# Antibody Fv mutations against a Micrococcales aminomethyltransferase beta-barrel domain-containing protein

Target sequence: MGTDTKTNTVTIGTAELLGVNVIVGDHARWCGPAPEGEVDVLAQVRAHGEQYRAKAWAQGEDLHVHLSESIRGVAPGQSVVLYDDTRVIGSATISSTDRIKRKRPCPQGRRPFRTSR

Starting Fv, numbered sequentially along each chain: VH: QVQLQQPGAELVKPGASVKLSCKASGYTFTDYAMHWVKQRPGHGLEWIGEIYPEDGATNYNEKIQKKATLTADKSSSTAFMQLSSLTSEDSAVYYCARAGFMGDIDVWGAGTTVTVSS VL: DILLTQSPAILSVSPGERVSFSCRASQSVDIELHWYQQRTNGSPRLLIKYVRYLASGIPSRFSGSGSGTDFTLSINSVESEDIANYYCQQDDDYPYTFGSGTKLEIK

Predicted complex (target, then binder):
Amino acid sequence: MGTDTKTNTVTIGTAELLGVNVIVGDHARWCGPAPEGEVDVLAQVRAHGEQYRAKAWAQGEDLHVHLSESIRGVAPGQSVVLYDDTRVIGSATISSTDRIKRKRPCPQGRRPFRTSR
Amino acid sequence: QVQLQQPGAELVKPGASVKLSCKASGYTFTDYAMHWVKQRPGHGLEWIGEIYPEDGATNYNEKIQKKATLTADKSSSTAFMQLSSLTSEDSAVYYCARAGFMGDIDVWGAGTTVTVSS
Amino acid sequence: DILLTQSPAILSVSPGERVSFSCRASQSVDIELHWYQQRTNGSPRLLIKYVRYLASGIPSRFSGSGSGTDFTLSINSVESEDIANYYCQQDDDYPYTFGSGTKLEIK
């Protein structure tokens, strides 16, 4: 919602209201070799925050993270940290976010997401 | 690796039906939707429909009159498309293709060439 | 149905040149627009998803831009292996549709 002086309403951008499910980070750092291709991960934006199921891949110095659900409170400049179960495998500084229109999600793709095997 | 295996060719007579198969491997079959796409020279690529193997739910291109029926067999990780009442207009390459994590179509089979010949 | 119009039908360029492919939608598809490459006798291969995100394994010489109704696929330095047909595809609304295609030829 936005701010309208006649209605005293605050306009919040789509990302703030609906959340984002795409994160691009720069200055990617990997705890080993960068993955070749897409990997299943848990993504975390804030320290001690929730972890979210995602697909991630490297592209040069960039990290791409596509989340299984939209999350709020994500802004450029924050860090995204990738986990395989409990082990950190990489991180990046968030440079942009986006929201992809949700298709009907696969029932199992929303839940028992097994990190890299 | 994710693979979708399709038979290469089917030769059928007008008026008959054919059931095309698409065997999935390298991923959990029930986690991702399967799409079917027709390619006929001069007519481009045409989306036929999709099926969600977990519960069998389907969405069809309504511009394609009841030509195709999509099914899936979870035990064999195989998607099927039955084409009925075949005519020469149905001669084409038919692809199965998997939706990816976000719903984008990311993996394609090699296609089955269906030839309808009298 | 959302019509995707690709132009031109044929692009003919020399190796190393930059080339751009146009896709126009008859109504907004937001960012629900994808690009595929299909080589002769091959299956379509996803290049770019959601306008601008390279699919896994796709060389960085490919890029995409646009939003709404006007979209562009670019190759910044064409290589001989890029000889193929290129299609845009939308999944914003049913039925999903593909563009008419642009054939890339190398002089």

All structures and binding outcomes here come from prediction, not measurement.

## VH Gly57 and Trp101, VL Phe50 and Phe96

The first candidate has glycine in place of VH Ala57, tryptophan in place of VH Phe101, and phenylalanine in place of VL Tyr50 and Tyr96. VH Phe101 lies against target Ala54, Lys55, His66, Leu67, Ser68 and Phe113.

It is a poorer predicted binder than the starting Fv. The Fv shifts, and the tryptophan touches only target Arg53, Lys55 and Ser68, suggesting that it is too bulky.

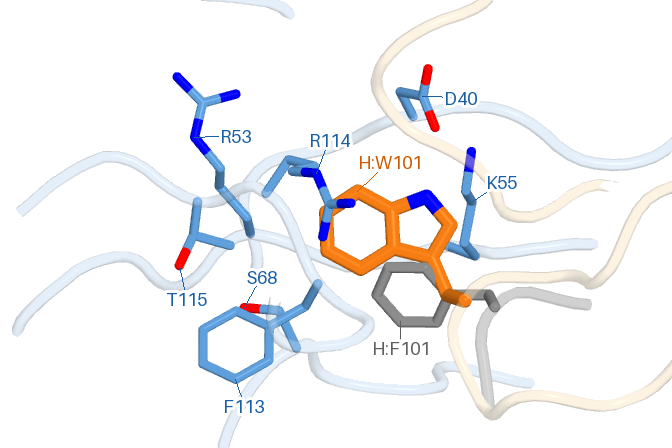
Tryptophan (orange) in place of VH Phe101 (gray), with target residues including Arg53, Lys55 and Ser68 (blue). Each close-up shows one of several predicted models, with close polar atoms joined by dashes; some don't hold up in repeat predictions, and the text doesn't count them.

## VH Ile101, VL Asn54

Isoleucine goes in place of VH Phe101, and asparagine in place of VL Leu54, which contacts target Gln59.

The result is a poorer predicted binder. The isoleucine misses target His66 and Leu67. In the shifted complex, like charges may also repel: VH Arg98 nears target Lys55, and VH Asp106 nears target Glu38.

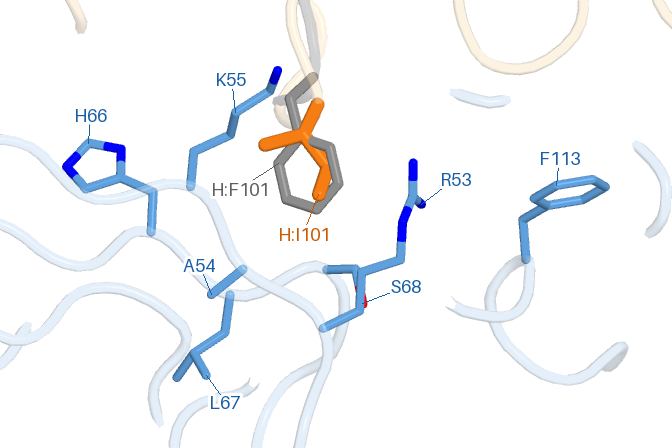
Isoleucine in place of VH Phe101, with target Ala54, Lys55 and Ser68.

## VH Tyr31 and Tyr101, VL Asn50 and Asp53

This candidate has tyrosine in place of VH Asp31 and Phe101, asparagine in place of VL Tyr50, and aspartate in place of VL Tyr53. The VL tyrosines contact target Ile100, Val22 and Asp98.

It is a far poorer predicted binder, with no reliable placement. Removing two rings from a partly hydrophobic surface and adding an acid near target Asp98 may both hurt.

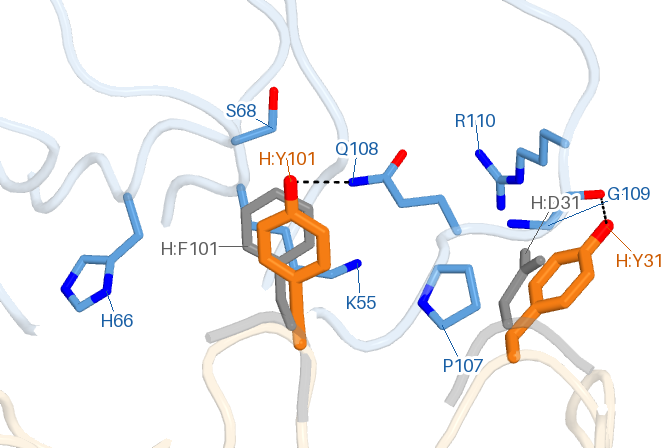
Tyrosine in place of VH Phe101 and Asp31, with target Lys55, His66 and Pro107.

## VH Glu31 and Lys52, VL Trp53 and Ile96

VH takes glutamate in place of Asp31 and lysine in place of Tyr52; VL takes tryptophan in place of Tyr53 and isoleucine in place of Tyr96. VH Tyr52 rests against target Arg104.

A much poorer predicted binder results. Its geometry is uncertain, though a lysine beside target Arg104 could be repelled.

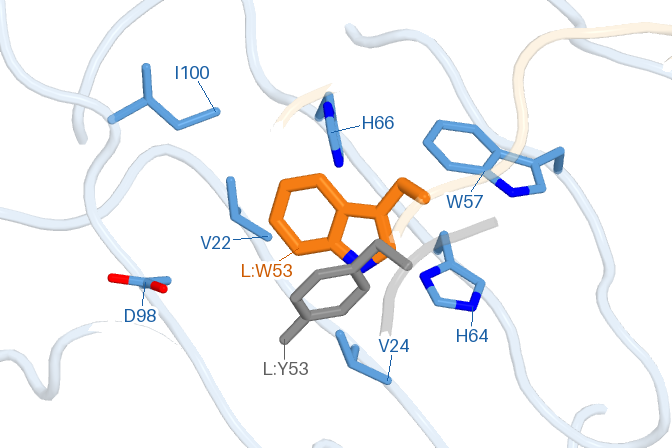
Tryptophan in place of VL Tyr53, with target Val22, Val24 and Asp98.

## VH Glu57, VL Pro54

Glutamate goes in place of VH Ala57, which grazes target Arg104, and proline in place of VL Leu54, beside target Gln59.

This is a better predicted binder and becomes the current lead. As the Fv shifts, the glutamate forms a salt bridge with target Arg104. The proline meets target Gln59 and His64, and its backbone hydrogen-bonds to target Trp57. Charge pairing, a stiffer loop or both could be responsible.

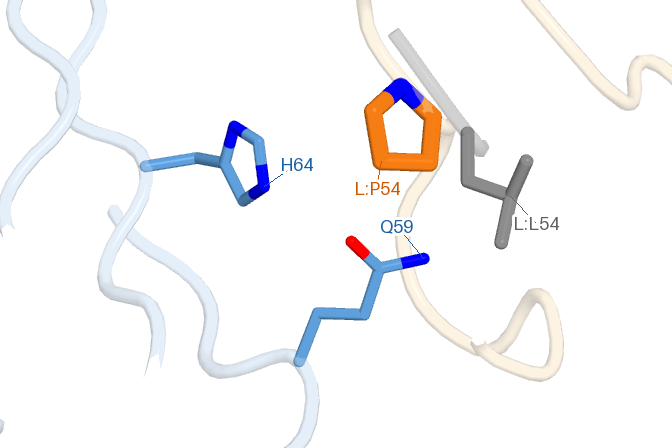
Proline in place of VL Leu54, with target Gln59 and His64.

## VH Thr52, VL Thr49

Threonine stands in place of both VH Tyr52 and VL Lys49, which touch target Arg104 and Trp57 respectively.

The candidate is a poorer predicted binder than the current lead. VH Thr52 hydrogen-bonds to target Arg104, VL Thr49 makes little contact, and the Fv moves, trading some salt bridges for others. The contacts offer no clear explanation.

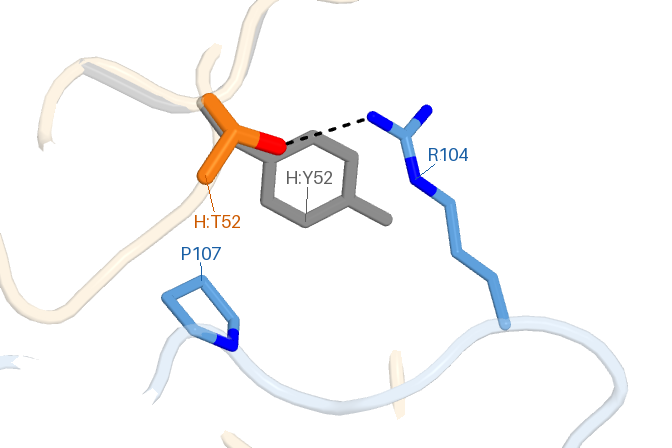
Threonine in place of VH Tyr52, the old binder overlaid on the new pose, with target Arg104 and Pro107.

## VH Asp32, Gln33 and Asn52, VL Trp91

VH receives aspartate in place of Tyr32, glutamine in place of Ala33 and asparagine in place of Tyr52. Tryptophan goes in place of VL Asp91, a partner of target Lys103.

This makes a far poorer predicted binder. None of the new residues makes firm contact, and VH Asp55 and Glu57 lose their salt bridges to target Arg104, probably a costly change.

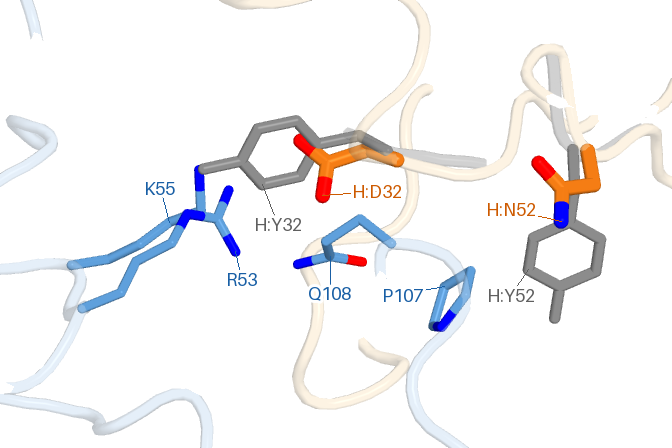
Asparagine in place of VH Tyr52 and aspartate in place of VH Tyr32, old binder overlaid, with target Lys55 and Pro107.

## VH Ser99, Leu102 and Glu103, VL Asp32

VH takes serine in place of Ala99, leucine in place of Met102 and glutamate in place of Gly103; VL takes aspartate in place of Glu32. The methionine lies against target His66, Ile100 and Arg102. The glycine grazes target Lys103, which pairs with VL Glu32.

The candidate is a better predicted binder, and all four mutations enter the current lead. VH Glu103 forms a salt bridge with target Arg102 and hydrogen-bonds to the target backbone at Lys103 and Arg104. The leucine keeps target His66 and Ile100, while VH Ser99 and VL Asp32 make no lasting contact. An acid reaching this basic loop is the likeliest benefit, though it is not tested alone.

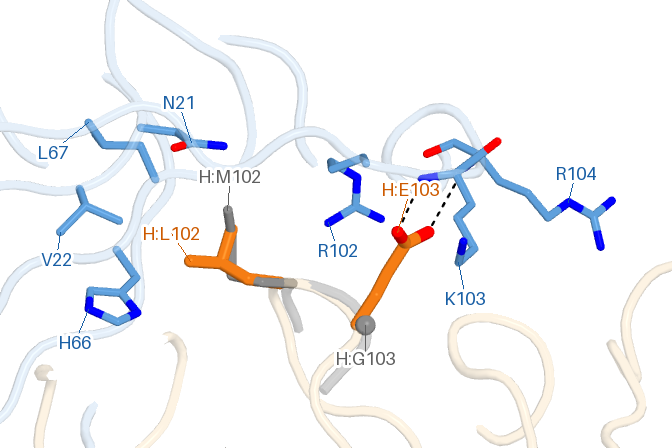
Leucine in place of VH Met102 and glutamate in place of VH Gly103, with target His66, Arg102, Lys103 and Arg104.

## VH Thr33, Ala57 and Arg99, VL Trp54

VH has threonine in place of Ala33, alanine in place of Glu57 and arginine in place of Ser99; VL has tryptophan in place of Pro54. The glutamate engages target Arg104, and the proline target Trp57, Gln59 and His64.

It is a much poorer predicted binder and cannot be placed confidently. Removing both contacting residues is a plausible cause.

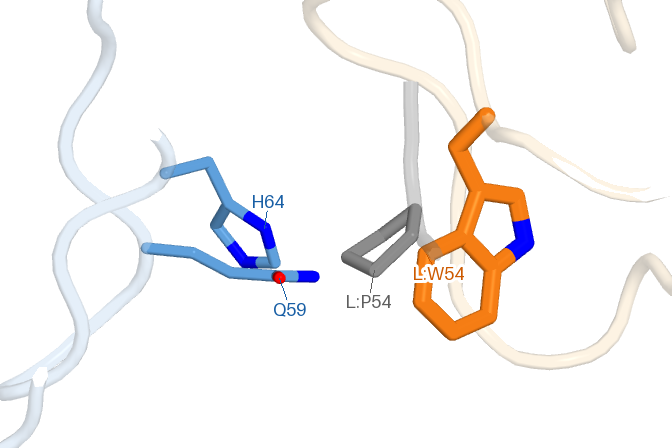
Tryptophan in place of VL Pro54, with target Gln59 and His64.

## VH Trp55, Gln57, Leu101 and Ile102

VH carries tryptophan in place of Asp55, glutamine in place of Glu57, leucine in place of Phe101 and isoleucine in place of Leu102. Both acids pair with target Arg104; the other two touch target His66.

The outcome is a far poorer predicted binder without a dependable structure. Leaving target Arg104 without these acidic partners probably contributes.

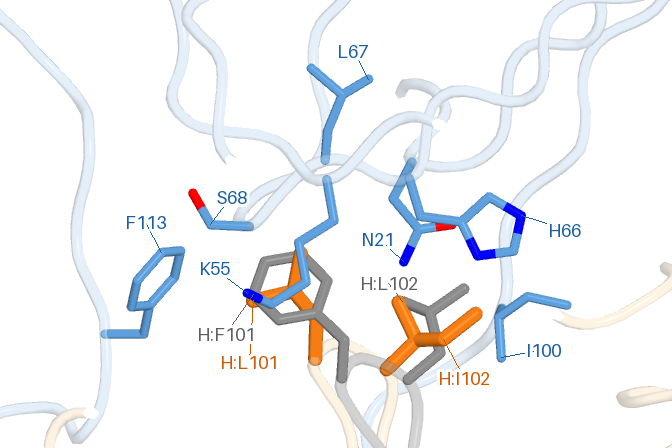
Leucine in place of VH Phe101 and isoleucine in place of VH Leu102, with target Lys55, His66 and Ile100.

## VH Tyr101, VL Ile96

Tyrosine goes in place of VH Phe101, on the patch around target His66, and isoleucine in place of VL Tyr96, against target Lys103.

Together they give a poorer predicted binder. The new tyrosine loses target His66 and the isoleucine has no steady partner; either loss could matter.

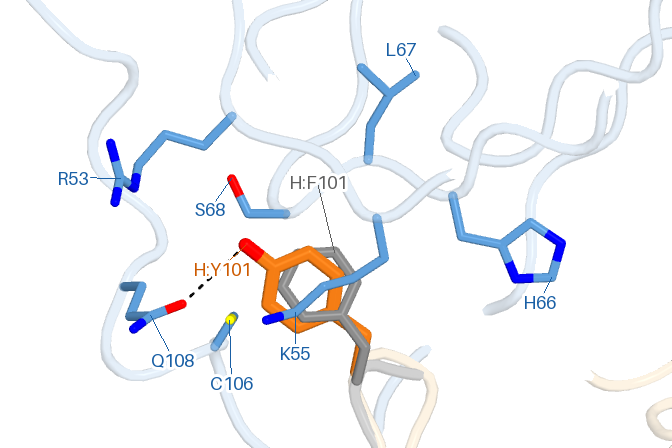
Tyrosine in place of VH Phe101, with target Lys55, His66 and Ser68.

## VH Gln102, Asp103 and Leu105, VL Leu54

VH receives glutamine in place of Leu102, aspartate in place of Glu103 and leucine in place of Ile105; VL receives leucine in place of Pro54. VH Leu102 touches target His66 and Ile100, and VH Glu103 holds the target's basic loop.

This candidate is a far poorer predicted binder. Its placement is unresolved, but glutamine may be too polar and aspartate too short.

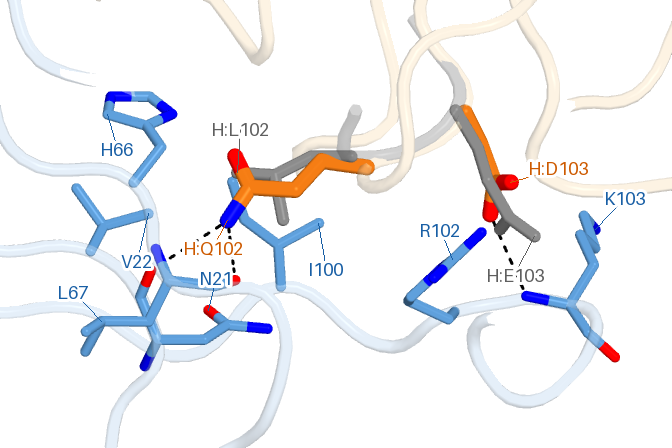
Glutamine in place of VH Leu102 and aspartate in place of VH Glu103, with target His66, Ile100 and Arg102.

## VH Met31 and His101

Methionine stands in place of VH Asp31, which touches target Pro107, and histidine in place of VH Phe101, beside target Ala54 and His66.

The pair yields a poorer predicted binder. The methionine makes only glancing contact. The histidine hydrogen-bonds to the target backbone at His66 and Leu67 but leaves Ala54, suggesting that polar bonds do not replace nonpolar packing here.

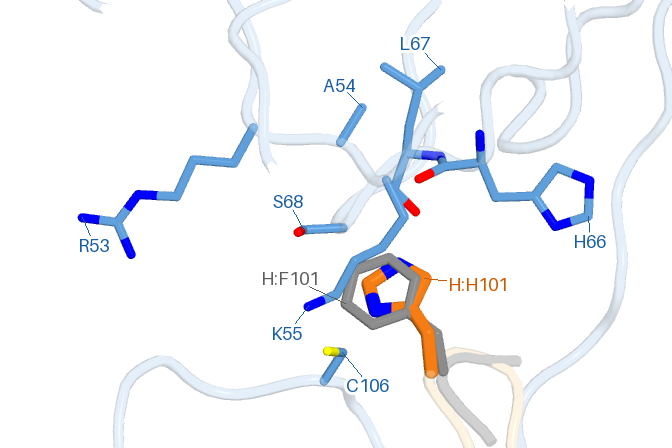
Histidine in place of VH Phe101, with target Ala54, His66 and Leu67.

## VH Ile101, VL Lys31

Isoleucine goes in place of VH Phe101, on that same patch, and lysine in place of VL Ile31, which skims target Asp98, Arg99 and Ile100.

The result is a better predicted binder, now the current lead. The lysine forms a salt bridge with target Asp98, hydrogen-bonds to the target backbone at Arg99 and rests on Ile100. VH Ile101 keeps all five of the phenylalanine's packing partners. Since this isoleucine also appears in an earlier, poorer candidate, the lysine or the changed surroundings may explain the gain.

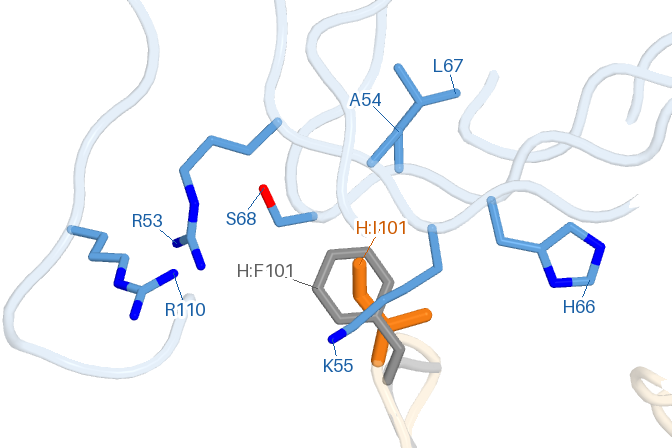
Isoleucine in place of VH Phe101, with target Ala54, Lys55, His66, Leu67 and Ser68.

## VH Val102, VL Glu31

Valine goes in place of VH Leu102, which contacts target Asn21, His66 and Ile100, and glutamate in place of VL Lys31, the partner of target Asp98.

This is a much poorer predicted binder. The valine loses target Asn21 and Ile100, and VH Tyr52, Asp55 and Glu57 release target Arg104. Charge reversal and the shorter side chain may together displace the Fv.

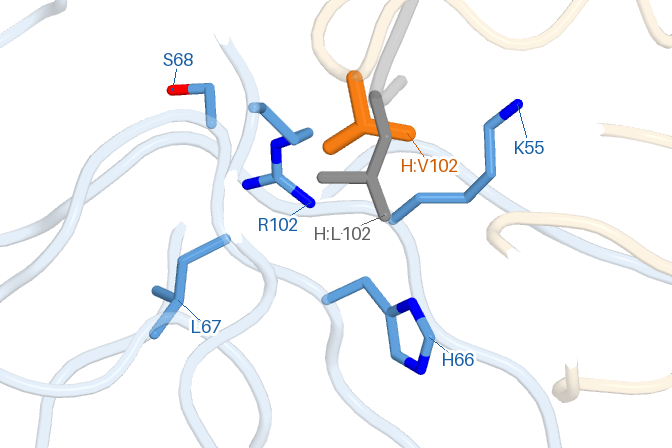
Valine in place of VH Leu102, old binder overlaid, with target Lys55 and His66.

## The final design and what the target wants

The best design overall carries VH Glu57, Ser99, Ile101, Leu102 and Glu103 with VL Lys31, Asp32 and Pro54. It is a far better predicted binder than the starting Fv, with a confidently modelled interface.

Final sequence: VH: QVQLQQPGAELVKPGASVKLSCKASGYTFTDYAMHWVKQRPGHGLEWIGEIYPEDGETNYNEKIQKKATLTADKSSSTAFMQLSSLTSEDSAVYYCARSGILEDIDVWGAGTTVTVSS VL: DILLTQSPAILSVSPGERVSFSCRASQSVDKDLHWYQQRTNGSPRLLIKYVRYPASGIPSRFSGSGSGTDFTLSINSVESEDIANYYCQQDDDYPYTFGSGTKLEIK

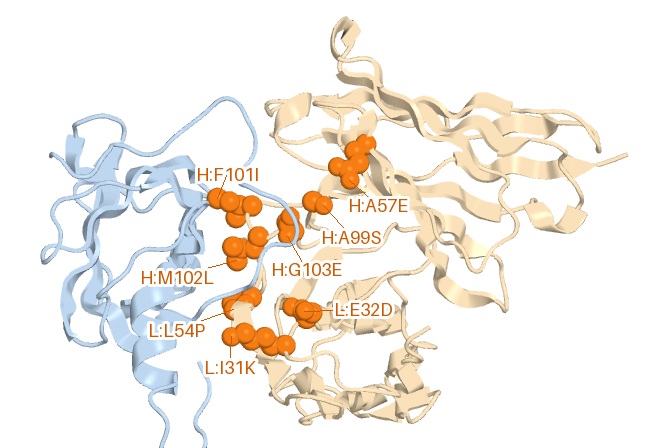
The final complex, with the target pale blue, the binder pale orange and mutated side chains as orange spheres.

The predictions favor complementary charges: acids at VH 55, 57 and 103 facing the target's Arg102–Arg104 loop, and lysine at VL 31 facing target Asp98. They favor nonpolar side chains at VH 101 and 102 over the patch around target His66, and proline at VL 54 beside target Gln59 and His64. Tyrosines at VH 52 and VL 50, 53 and 96 supply further packing.

Because the mutations come in groups, what to avoid is inferred: tryptophan or polar rings at VH 101, short or polar residues at VH 102, acids facing target Asp98, and removing the partners of target Arg104.